# Shaping an antibody interface against a mycobacterial PASTA domain protein

The target, from a PASTA domain-containing protein of the Mycobacteriaceae: MAPTRTVTAHPQAVIVMPELRGMYWTDAEPALRTLGWTGVLSKAPDLPNSPYRKNQIAAQIPAPGQVIAGDAVITLQFAN

The starting binder, an antibody Fv: VH: EVQLVQSGAEVKKPGSSVKVSCKASGGSFSSNKFSWVRQAPGQGLEWMGAILPQFGYANYAQKFQGRVTITADESTSTAYMELSSLRSEDTAVYYCARRLHTSFYLDYWGQGTLVTVSS VL: NFMLTQPHSVSESPGKTVTISCTRSSGSIDSDDVQWYQQRPGSAPTTVIYENSKRPSGVPDRFSGSIDSSSNSASLTISGLKTEDEADYYCQSLEDDGLTYVFGGGTKLTVL

Binder residues are marked HC (heavy chain) or LC (light chain), and unmarked residues belong to the target. Numbering runs sequentially along each chain, without an antibody numbering scheme. All structures and outcomes here come from computation, not from experiment.

The site combines a helical surface, from Thr26 to Leu35, with nearby loops and a strand. Helical Asp27 forms salt bridges with HC Lys33 and HC Arg99 and lies against HC Leu52. CDR-H2 also covers Pro18, Pro30, Ala31, Thr34 and Leu35, while CDR-H3 follows the loop from Gly22 to Tyr24 and reaches Gln56 on the strand. LC Glu51 pairs with Arg53, and LC Leu99 rests on Thr26.

Each trial makes replacements in the template, the best design so far, and is compared with it.

## The heavy-chain loops and the helical surface

Trial 1 combines HC Tyr57Glu in CDR-H2 with HC Thr102Arg in CDR-H3 and ranks far lower. In the template, the tyrosine lies over Pro30 and Thr34, while the threonine sits against Gly22 and makes a backbone hydrogen bond to Gln56. The variant cannot be placed reliably on the target, so its contacts are unknown, and neither new charge can be blamed alone.

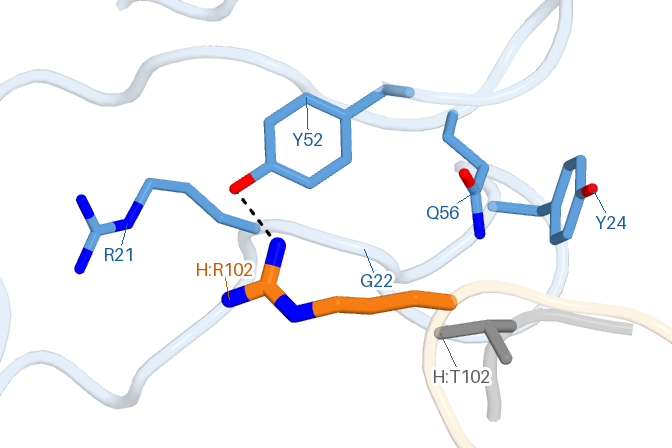
HC Thr102Arg near Gly22 and Gln56, with the old side chain gray, the new one orange and target residues blue. The close-ups each come from a single predicted structure, whose polar contacts are dashed; some don't hold up in repeat predictions, and the text doesn't count them.

Trial 2, HC Tyr57Arg alone, is predicted to weaken binding greatly. Again no dependable pose emerges. A plausible reading is that the nonpolar ring of Pro30 and the methyl group of Thr34 suit an aromatic face better than a flexible, charged chain.

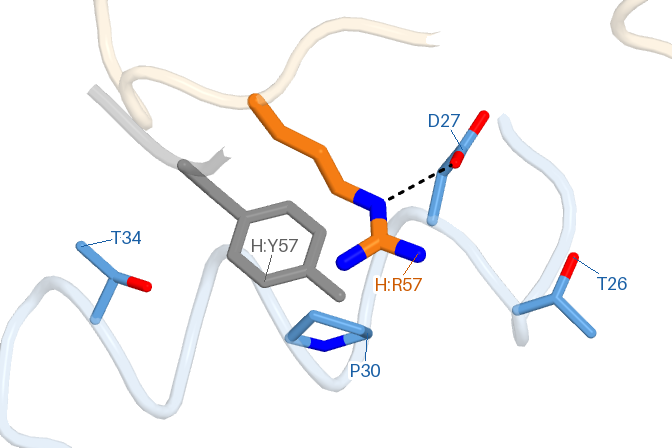
HC Tyr57Arg with Pro30 and Thr34.

In trial 3, HC Phe55Ser gives a poorer predicted binder. The CDR-H2 phenylalanine covers a hydrophobic patch formed by Pro18, Ala31 and Leu35. The variant's placement is uncertain, but small, polar serine probably cannot bury that surface.

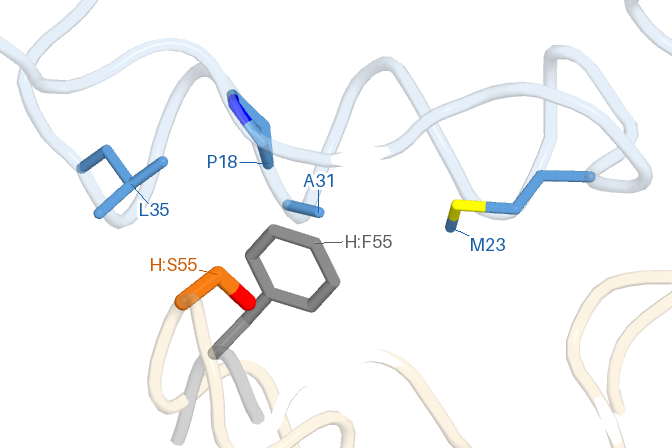
HC Phe55Ser with Pro18, Met23, Ala31 and Leu35.

Trial 4, HC Leu52Lys in CDR-H2, is computed to be strongly unfavorable. Leucine lies against Asp27, so lysine might seem a natural partner, yet it yields no trustworthy pose. Since Asp27 already pairs with HC Lys33 and HC Arg99, more positive charge may crowd them.

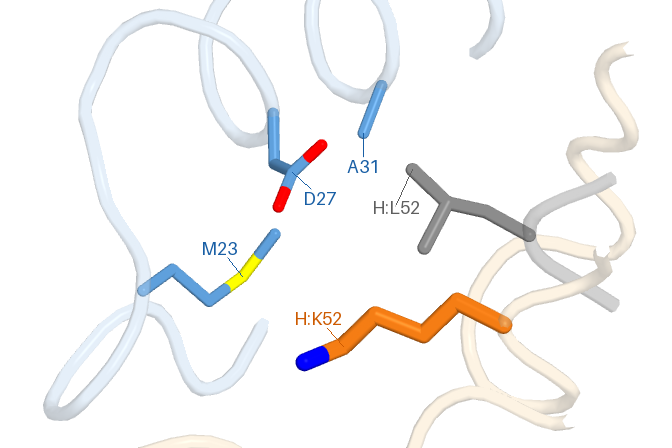
HC Leu52Lys with Met23, Asp27 and Ala31.

Trial 5 pairs HC Leu52Met with HC Phe104Arg in CDR-H3 and ranks far higher. Methionine keeps leucine's contact with Asp27 and stays neutral. Arginine lies against Tyr24, as phenylalanine does, and adds a hydrogen bond to Thr26. Its long chain and polar tip suit neighboring aromatic and hydroxyl groups, although this trial cannot divide the credit. Both replacements enter the template.

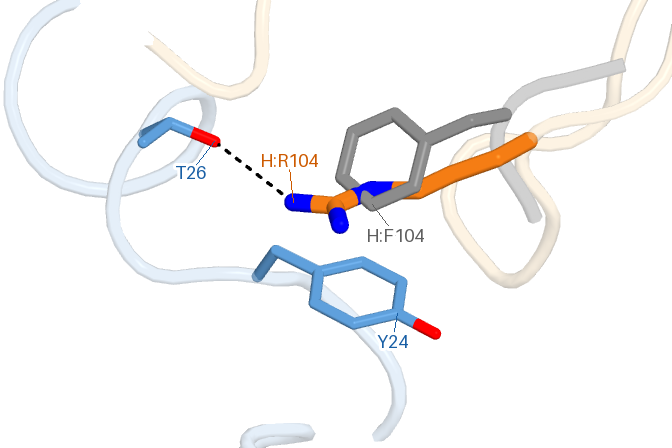
HC Phe104Arg with Tyr24 and Thr26.

Trial 6, HC Phe55Leu, is expected to reduce affinity. The binder shifts, and leucine meets Pro30, Ala31 and Thr34, whereas the ring covers Pro18, Ala31 and Leu35. Backbone hydrogen bonds appear from LC Ser31 to Asn55 and from LC Gly98 to Thr26, but HC Arg104 loses its bond to Thr26. Hydrophobicity alone seems insufficient here without the ring's size and shape.

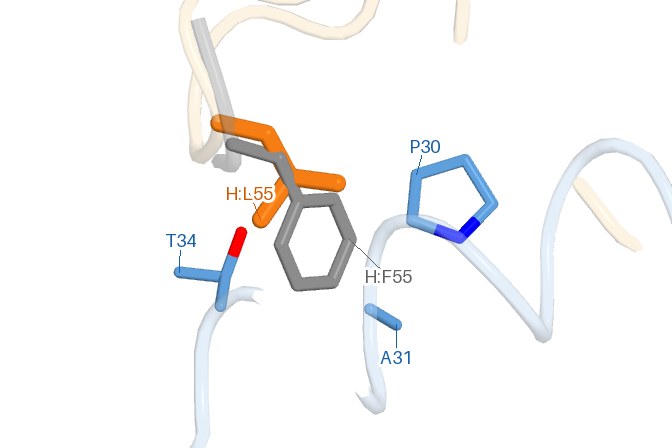
HC Phe55Leu with Pro30, Ala31 and Thr34, the old binder overlaid on the new pose.

## Around Tyr24 and Thr26

Trial 7 makes HC Arg104Asn together with LC Asp32Arg in CDR-L1 and ranks lower. Asparagine still touches Tyr24 but lacks the Thr26 hydrogen bond, perhaps because it is too short. LC position 32 has no consistent target contact before or after. A potentially repulsive approach of LC Lys54 to Arg53 disappears, without rescuing the pair.

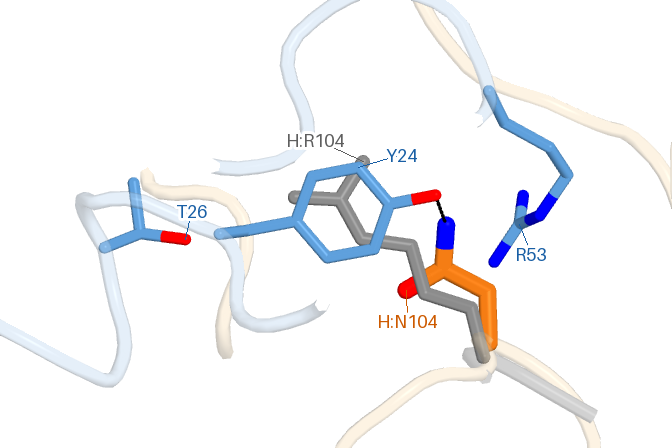
HC Arg104Asn with Tyr24, Thr26 and Arg53.

With HC Arg104Ile and LC Asp97Ser, trial 8 is a much poorer predicted binder. Isoleucine retains the Tyr24 contact, but its side chain cannot hydrogen-bond to Thr26. LC position 97, in CDR-L3, only grazes Thr26 in either form. The arginine's removal is thus the likelier cause, though it is not isolated.

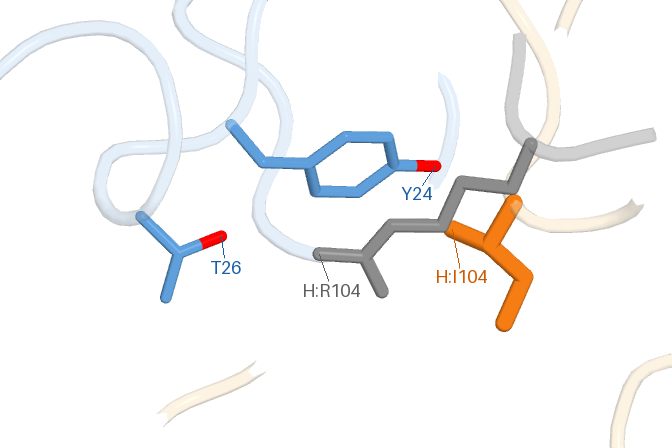
HC Arg104Ile with Tyr24 and Thr26.

Trial 9, LC Asp97Tyr, is computed to be unfavorable. A marginal contact with Thr26 becomes a backbone hydrogen bond, while the bond from HC Arg104 to Thr26 vanishes. The new interaction may be worth less than the one lost.

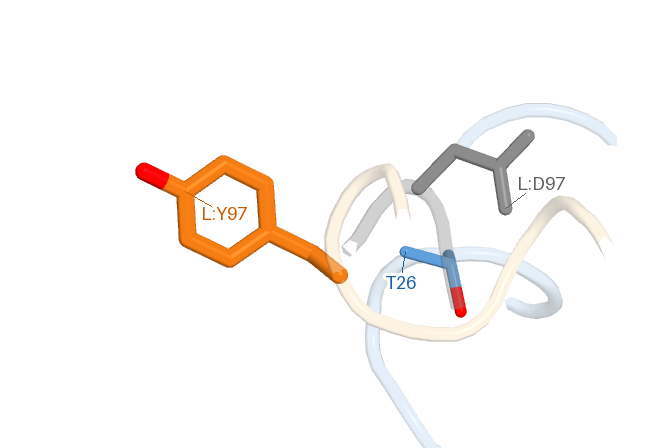
LC Asp97Tyr with Thr26.

Trial 10 makes the neighboring replacement LC Gly98His and is predicted to strengthen binding. Glycine scarcely reaches Thr26, whereas histidine settles against it, and HC Met52 gains contact with Ala31. The added side chain probably fills unused space beside Thr26. It joins the template.

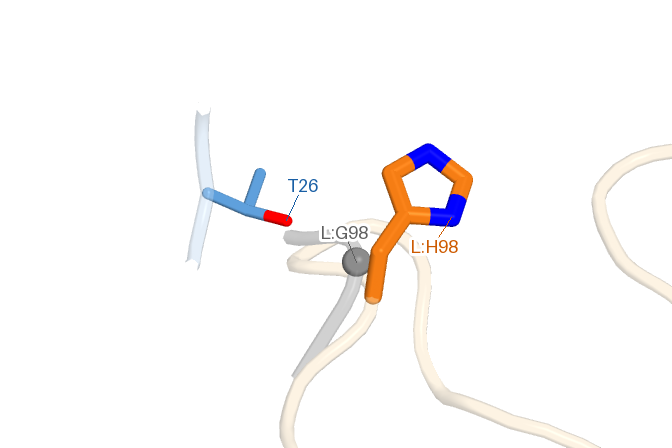
LC Gly98His with Thr26.

## CDR-H2 and CDR-H3 across the site

In trial 11, HC Gln54Glu in CDR-H2 ranks lower. Glutamine only brushes Pro18, and the similarly shaped but charged glutamate makes no persistent contact. So small a change in contacts does not explain the result.

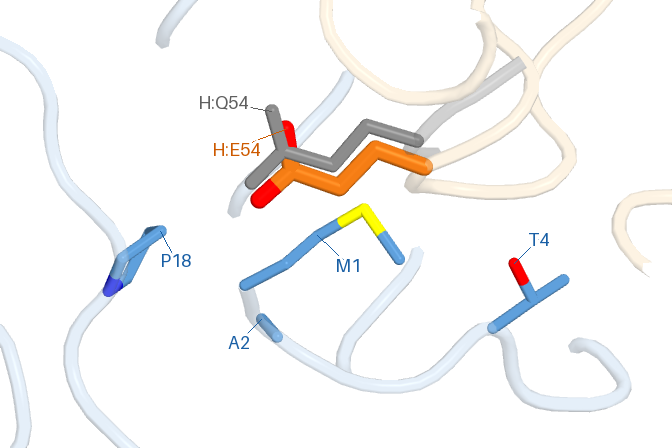
HC Gln54Glu with Pro18 and the target's N-terminal Met1, Ala2 and Thr4.

Trial 12, HC Thr102Ser, is expected to reduce affinity. Serine preserves both the Gly22 contact and the backbone hydrogen bond to Gln56, so the contacts offer no explanation. Threonine's extra methyl group may improve the fit or steady the loop.

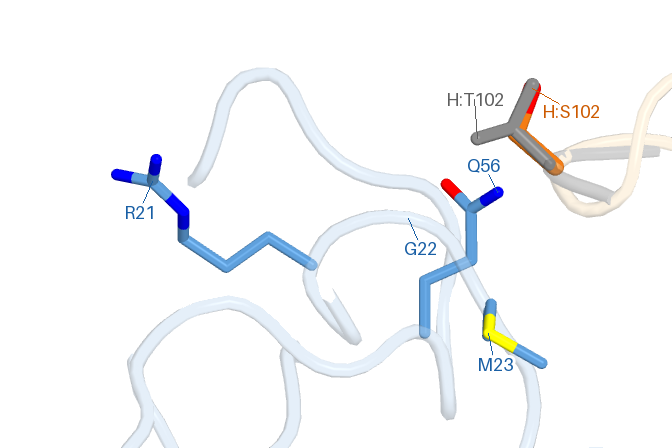
HC Thr102Ser with Gly22, Met23 and Gln56.

Trial 13, HC Tyr57Phe, is expected to enhance affinity. Without its hydroxyl, the ring keeps Pro30 and Thr34 and also reaches Ala31, which HC Met52 gives up. HC Phe55 gains Met23, and LC Leu99 moves its contact from Thr26 to Asp27. A wholly nonpolar ring appears to sit better on this helical surface, and the replacement is carried forward.

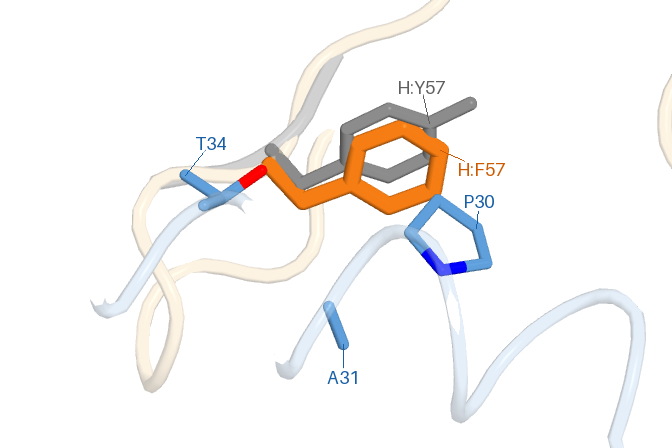
HC Tyr57Phe with Pro30, Ala31 and Thr34.

## Polar contacts at Arg53, Thr26 and Gln56

LC Asp33Pro, in CDR-L1, makes trial 14 a poorer predicted binder. In the current template this aspartate forms a salt bridge with Arg53. Proline has no lasting target contact, and HC Phe57 loses Ala31. The missing charge pair is a likely cause, though proline may also distort the backbone.

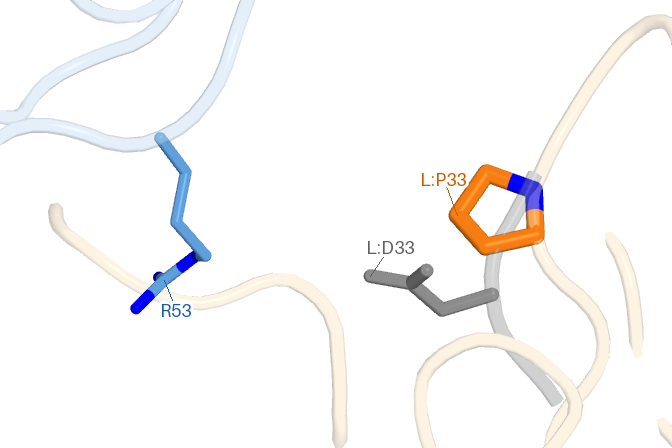
LC Asp33Pro with Arg53.

Trial 15, HC Arg104Gln, ranks far lower. Glutamine stays against Tyr24 but makes no hydrogen bond to Thr26. Elsewhere, HC Phe55 loses Met23, HC Phe57 loses Ala31 and LC Leu99 loses Asp27. This single replacement isolates the arginine's importance in the template and suggests that polarity is not enough without its reach or charge.

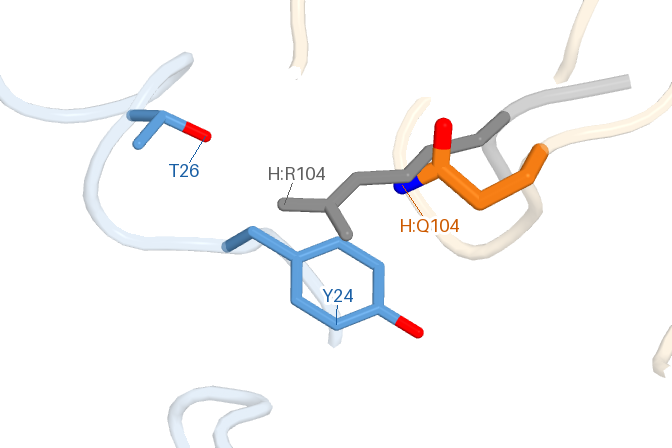
HC Arg104Gln with Tyr24 and Thr26.

In trial 16, HC Thr102His is computed to be strongly unfavorable. Histidine still meets Gly22, but the backbone hydrogen bond to Gln56 is gone. So are the HC Arg104 bond to Thr26, the LC Asp33 salt bridge with Arg53 and the HC Phe57 contact with Ala31. The ring may be too bulky for this spot, disturbing both chains' contacts.

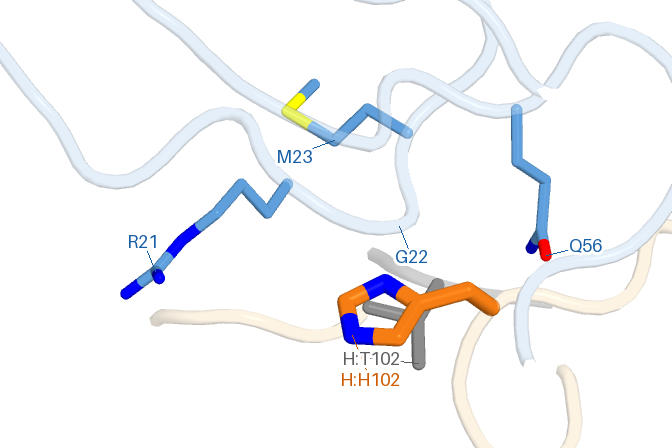
HC Thr102His with Arg21, Gly22, Met23 and Gln56.

## The tip of CDR-H2 and the light-chain edge

Trial 17 combines HC Phe55Tyr with HC Gly56Ser and is predicted to weaken binding greatly. The binder moves: tyrosine meets Ala31 and Thr34, giving up Pro18, Met23 and Leu35, and serine loses glycine's faint touch on Thr34. HC Phe57 leaves Ala31 and Thr34, and HC Arg104 loses its Thr26 bond. New backbone hydrogen bonds from LC Asp30, LC Ser31 and LC His98 to target Lys54, Asn55 and Thr26, respectively, do not compensate. The hydrophobic patch may reject a hydroxyl, or the loop may need glycine's flexibility; the trial cannot separate these.

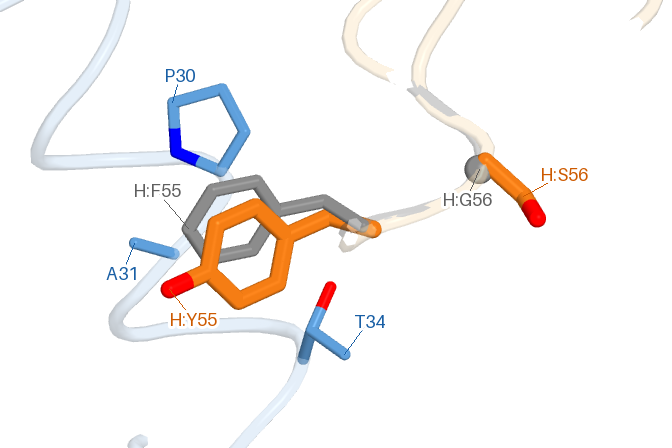
HC Phe55Tyr and HC Gly56Ser with Pro30, Ala31 and Thr34, the old binder overlaid on the new pose.

Trial 18, HC Gln54Arg with LC Asp33Glu, ranks far lower. Arginine trades glutamine's glancing contacts with Pro18 and Leu35 for one with Glu19, forming no salt bridge. Glutamate keeps aspartate's charge but loses the Arg53 salt bridge and merely skims Tyr24, suggesting that length matters. HC Thr102 gains a backbone hydrogen bond to Arg53, but HC Phe55 loses Met23, HC Phe57 loses Ala31 and HC Arg104 loses its Thr26 bond. Either replacement could be responsible.

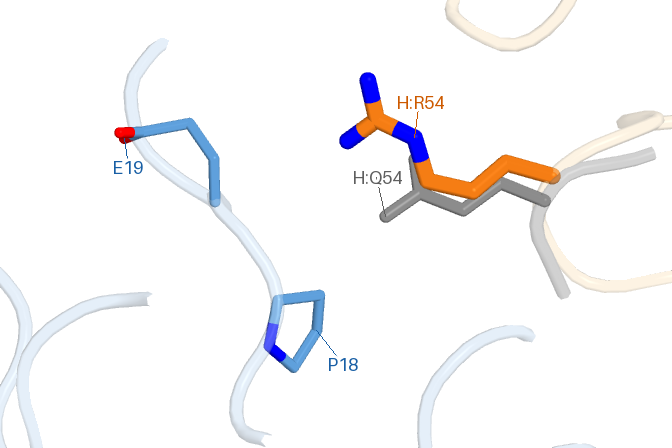
HC Gln54Arg with Pro18 and Glu19.

## The whole interface

The best design is the template from trial 13, carrying HC Leu52Met, HC Tyr57Phe, HC Phe104Arg and LC Gly98His. It ranks far higher than the start, and its interface is predicted with confidence.

Its sequence: VH: EVQLVQSGAEVKKPGSSVKVSCKASGGSFSSNKFSWVRQAPGQGLEWMGAIMPQFGFANYAQKFQGRVTITADESTSTAYMELSSLRSEDTAVYYCARRLHTSRYLDYWGQGTLVTVSS VL: NFMLTQPHSVSESPGKTVTISCTRSSGSIDSDDVQWYQQRPGSAPTTVIYENSKRPSGVPDRFSGSIDSSSNSASLTISGLKTEDEADYYCQSLEDDHLTYVFGGGTKLTVL

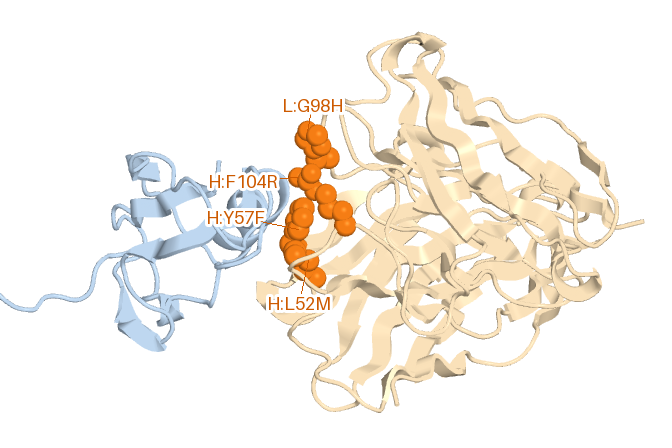
The final complex, with the target pale blue, the binder pale orange and side chains that differ from the start as orange spheres.

On the target's hydrophobic surface, the predictions favor nonpolar aromatic rings: HC Phe55 over Pro18, Met23, Ala31 and Leu35, and HC Phe57 over Pro30, Ala31 and Thr34. At Asp27 they favor a neutral side chain at HC position 52, beside the salt bridges from HC Lys33 and HC Arg99, which no trial varies.

Around Tyr24 and Thr26, they favor HC Arg104, which combines packing with a hydrogen bond, and LC His98 over glycine. Threonine is preferred at HC position 102, by Gly22 and Gln56, over both smaller serine and larger histidine. Arg53 is met by acidic partners, LC Asp33 and the unvaried LC Glu51.

The predictions disfavor the charges tried in CDR-H2, smaller side chains at HC position 55 and shorter ones at HC position 104. They also caution against judging a replacement by the hydrogen bonds it adds: every variant that loses the bond between HC Arg104 and Thr26 ranks below its template, whatever it gains elsewhere.